The binding site on this tRNA-specific adenosine deaminase from a Gammaproteobacteria bacterium posed a problem of mixed chemistry. Aromatic and aliphatic side chains lay among lysines and glutamates, across a helix and a neighboring strand, so a binder had to cover greasy surface while accommodating the charges around it.

Target sequence: MNHEFYIKECISLARKSEEYGEIPVGALLLKNNKIISKAHNTSISLSDPTGHAEINVIRDACKKINNYRINNSVLYVSLEPCLMCISAICEARIENVIFGAYADYDKNFQTKFNYVKNRFKLNHTPKFIGGILEEECSLLIKNFFKVKRS

Starting binder, a 93-residue minibinder: GRATEREREERRRRAIPVIRRLMRAMLAEFLREAGGRRVSDDEVRDEVINAYNAIAELYEEGEFDDEEEDFFDDLGAVAYEVRDETMEIARAR

All structures and binding effects described here were computed predictions, not measurements. The binder met the target with its second and third helices, and each design was compared with the parent, the best design up to that point.

## Design 1: N53Y

Binder N53, on helix 2, lay against target K34 and hydrogen-bonded to the backbone of I35. N53Y was predicted to be strongly deleterious, and the variant had no reliable placement on the target. A small amide suits an exposed strand edge, and tyrosine was probably too large to make the same bond.

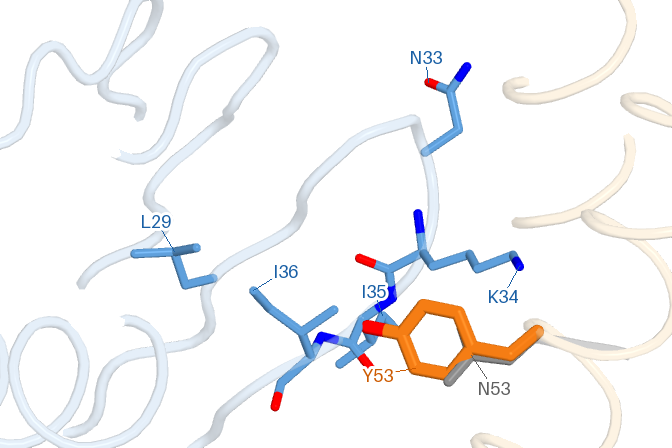
N53Y, overlaid on the parent's pose near target N33, K34 and I35, with the old side chain in gray, the new one in orange and target residues in blue. Here and below, any dashes link polar atoms that lie close in one sampled model; the description keeps to bonds found in a majority of the models.

## Design 2: E68L and R83Y

Both changes fell on helix 3, where E68 hydrogen-bonded to target N33 and R83 formed a salt bridge with target E9. The pair underperformed badly in silico, leaving the binding mode uncertain. Leucine could not supply the hydrogen bond, and a rigid ring may have fitted poorly at 83, but the two effects could not be separated.

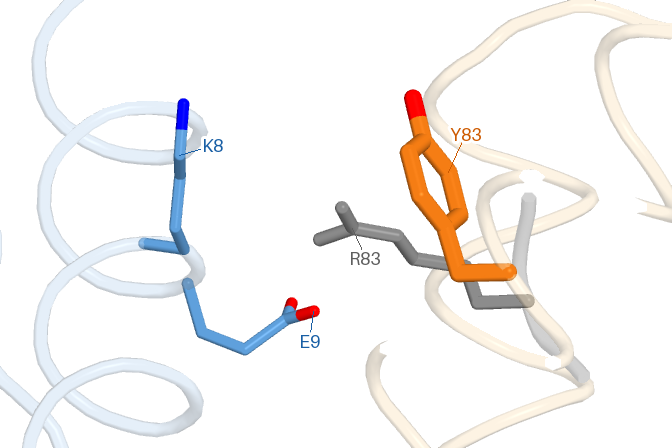
R83Y beside target K8 and E9.

## Design 3: I49T

Binder I49, on helix 2, rested on target I35. The predicted effect of I49T was negative, and no dependable complex emerged. Threonine kept the branched shape but was smaller and more polar, which likely made it a poorer partner for isoleucine.

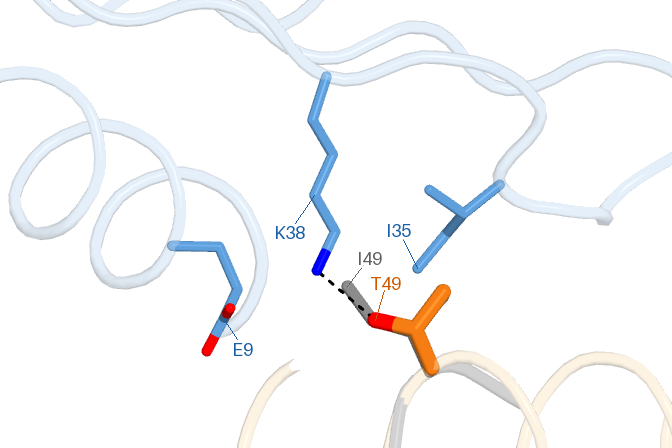
I49T with target E9, I35 and K38.

## Design 4: E60D and G76A

E60, on helix 2, formed a salt bridge with target K34, while G76, on helix 3, only grazed target F5. The calculation favored the combination, which became the parent. D60 kept the bridge, A76 packed against target N2, F5 and Y6, and binder A56 gained contact with K34. The added methyl plausibly filled a gap and steadied the helix, although this design did not isolate it.

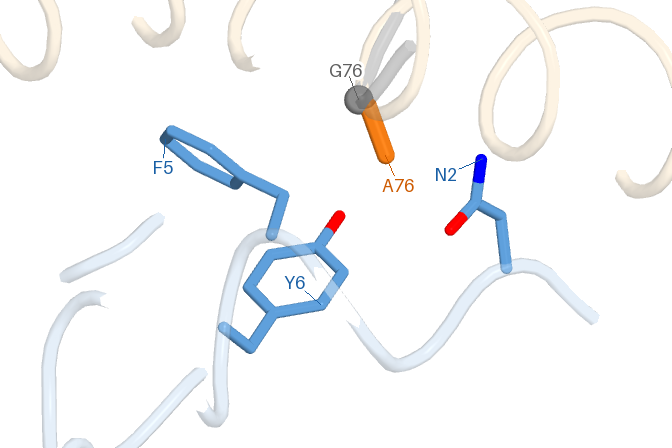
G76A with target N2, F5 and Y6.

## Design 5: V48G

Binder V48, on helix 2, packed against the ring of target F5. V48G was expected to hurt binding. Glycine made no lasting contact with the target, so the likely cost was lost nonpolar cover for F5, perhaps along with a less stable helix.

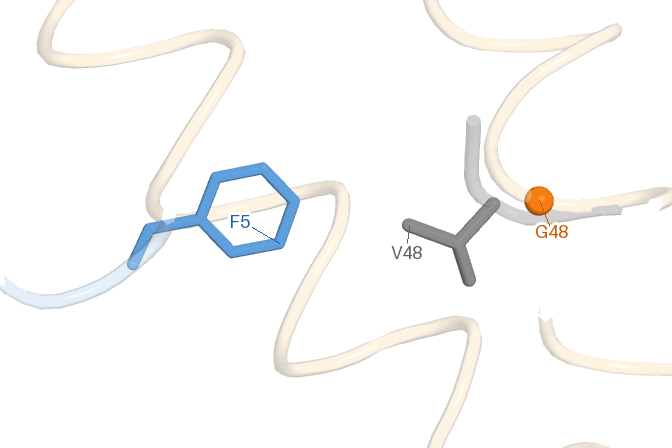
V48G next to target F5.

## Design 6: D60F and R83Y

In the parent, D60 paired with target K34 and R83 with target E9. Making both aromatic was heavily disfavored by the calculation, which found no trustworthy pose. R83Y had now appeared in two poor designs but never alone, and losing the acid opposite K34 could also have been responsible.

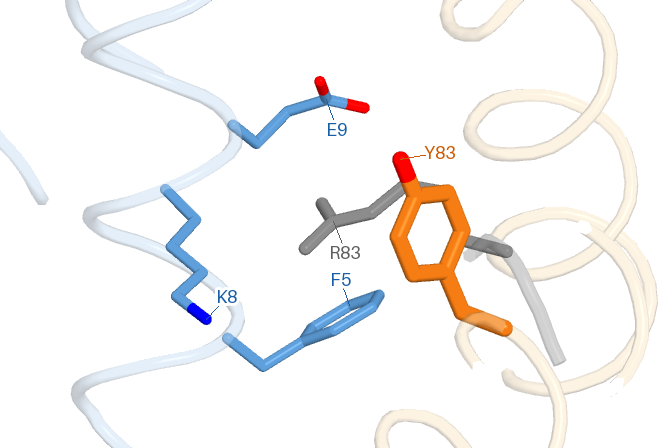
R83Y with target F5, K8 and E9.

## Design 7: D46L

Binder D46, on helix 2, formed a salt bridge with target K38. D46L had a large negative predicted effect, and the binder's position became uncertain. Leucine offered the lysine no countercharge, suggesting that this ion pair helped anchor the helix to the target strand.

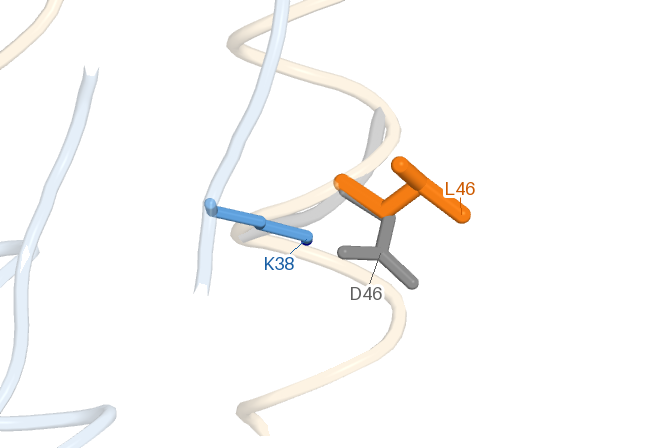
D46L, overlaid on the parent's pose beside target K38.

## Design 8: Y52M and E57K

On helix 2, Y52 packed against target F5, Y6 and I35 and hydrogen-bonded to Y6 and the backbone of N33. E57 lay along target K34 in a salt bridge. Together, the changes were predicted to be highly deleterious.

M52 still reached F5 and Y6 but lost I35 and the hydrogen bonds. K57 scarcely met K34, and binder Y80 lost its contact with target K8. Both the missing phenol and the new lysine facing another lysine probably contributed, in unknown shares.

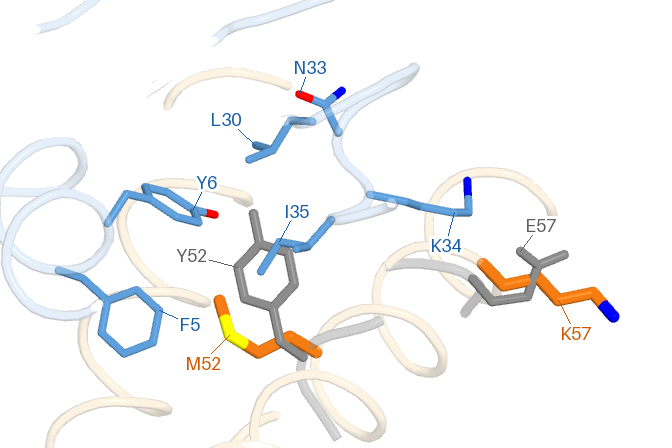
Y52M and E57K among target F5, Y6, N33, K34 and I35.

## Design 9: D46Y, D73I and A76V

D46 paired with target K38. On helix 3, D73 touched target M1 and hydrogen-bonded to the backbone of N2, while A76 sat against N2, F5 and Y6. This design fell far below the parent in silico and could not be placed with confidence. Two carboxylate interactions were removed, and valine may have crowded the space that alanine occupied, but no single change could be blamed.

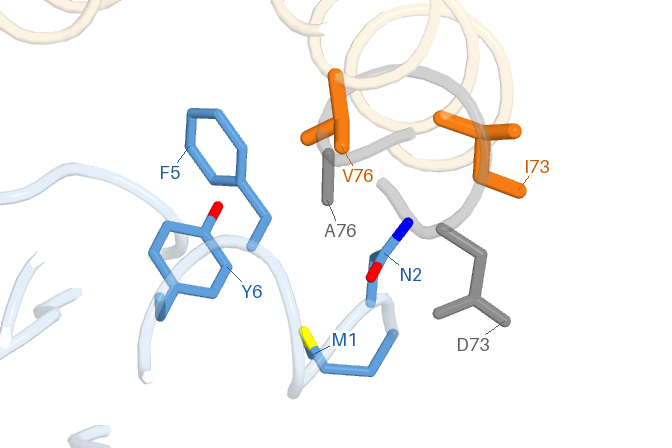
D73I and A76V near target M1, N2, F5 and Y6.

## Design 10: A3P and R83K

Binder A3 lay in a loop with no persistent target contact, and R83 bridged to target E9. The pair was predicted to be beneficial and was carried forward. P3 stayed clear of the target and K83 kept the same salt bridge, so the contacts did not explain the gain.

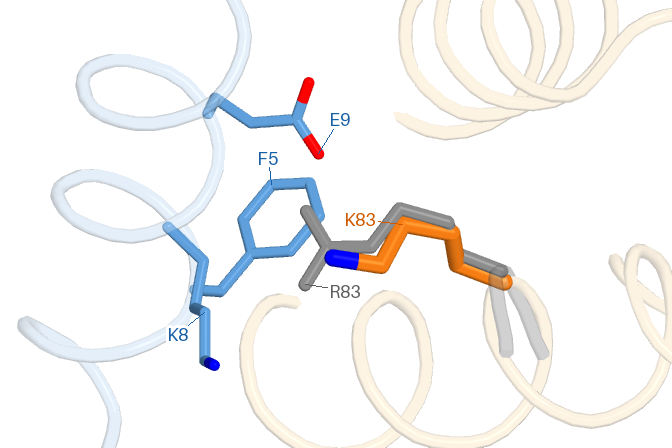
R83K with target F5, K8 and E9.

## Design 11: K83V

K83 had inherited the salt bridge to target E9. K83V outperformed the parent in silico and replaced it. Valine only brushed E9, but binder R45, on helix 2, now formed a salt bridge with that glutamate. Position 83 therefore did not need a charge here, possibly because R45 could take over and a compact side chain fitted more easily.

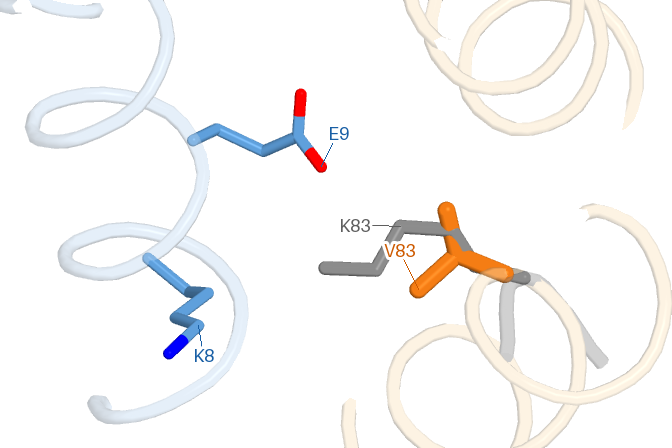
K83V beside target K8 and E9.

## Design 12: N53Q and Y80M

N53 hydrogen-bonded to the backbone of target I35, and Y80, on helix 3, lay across target E4, F5 and K8. The calculation strongly disfavored these changes and gave no convincing arrangement of the complex. Glutamine's extra methylene may have misplaced the amide, and methionine lacked tyrosine's broad, flat face. Either could have accounted for the loss.

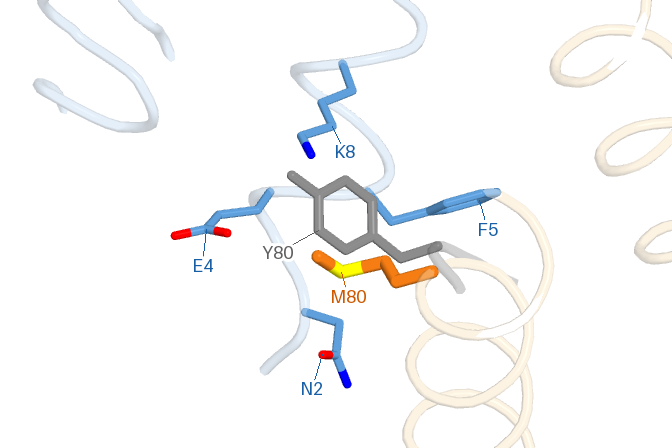
Y80M with target N2, E4, F5 and K8.

## Design 13: N53K, D73V and A77Y

N53 and D73 both hydrogen-bonded to target backbone, N53 at I35 and D73 at M1 and N2. A77, on helix 3, was just within reach of target N2. The three changes were expected to hurt severely, and the pose was unresolved. As in earlier designs altering 53 or 73, lost backbone bonds were a plausible cause, though the bulk of Y77 could also have interfered.

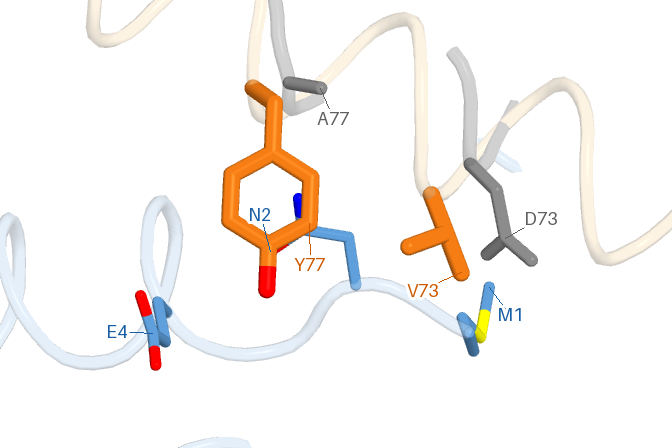
D73V and A77Y, overlaid on the parent's pose near target M1, N2 and E4.

## Design 14: D60E

D60 held a salt bridge with target K34, and D60E restored the starting residue. The change was predicted to be neutral, so the parent was kept. E60 made only glancing contact with target N32 and K34. Acid length seemed to matter little here, which pointed to G76A as the likelier source of the gain in design 4.

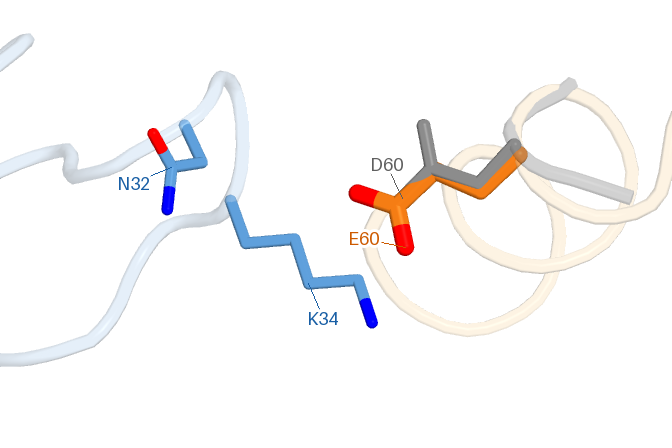
D60E near target N32 and K34.

## Design 15: R45Y, D60E and M87I

R45 packed on target E9 and S12, with a salt bridge to the former and a hydrogen bond to the latter. D60 paired with target K34, and M87, on helix 3, had no sustained target contact. The predicted effect was positive, and all three changes were kept.

Y45 lay across target K8, E9 and S12, E60 bridged to K34, and I87 remained off the interface. Binder I49 gained packing on E9, and Y52 hydrogen-bonded to the backbone of N33. Binder D42, however, lost its bridge to target K16 and sat near the like-charged E19. Broader packing by Y45 may have outweighed the lost ion pairs, but it was not tested alone.

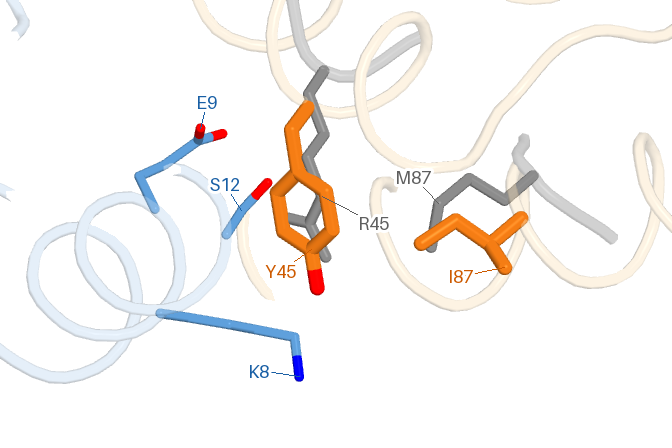
R45Y and M87I with target K8, E9 and S12.

## What the target wanted

Design 15 was the best overall, with a confidently modelled interface, and it far outperformed the starting binder in silico. It retained A3P, R45Y, G76A, R83V and M87I, with position 60 back at glutamate.

Final binder: GRPTEREREERRRRAIPVIRRLMRAMLAEFLREAGGRRVSDDEVYDEVINAYNAIAELYEEGEFDDEEEDFFDDLAAVAYEVVDETIEIARAR

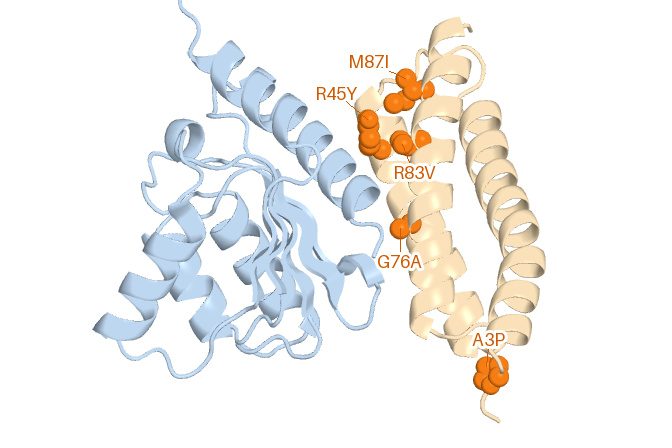
The final complex, with the target in pale blue, the binder in pale orange and side chains that differ from the start as orange spheres.

The predictions favored nonpolar cover for target F5, Y6 and I35, provided by binder V48, I49, a small alanine at 76, and tyrosines at 52 and 80. Along target K8, E9 and S12, they favored compact valine at 83 and accepted tyrosine at 45, with binder D84 pairing with K8.

Around that patch, the favored designs kept acids at binder 46, facing target K38, and at 57 and 60, facing K34. They also kept short polar residues, N53 and D73, for the target backbone, and E68 for target N33.

The calculations argued against shrinking 48 or 49, removing the acid at 46, or putting a ring at 53. Replacing Y52, Y80, E68 or D73, reversing the charge at 57, enlarging 76 or 77, and placing aromatics at 60 or 83 also looked unfavorable, though that evidence came only from combined changes.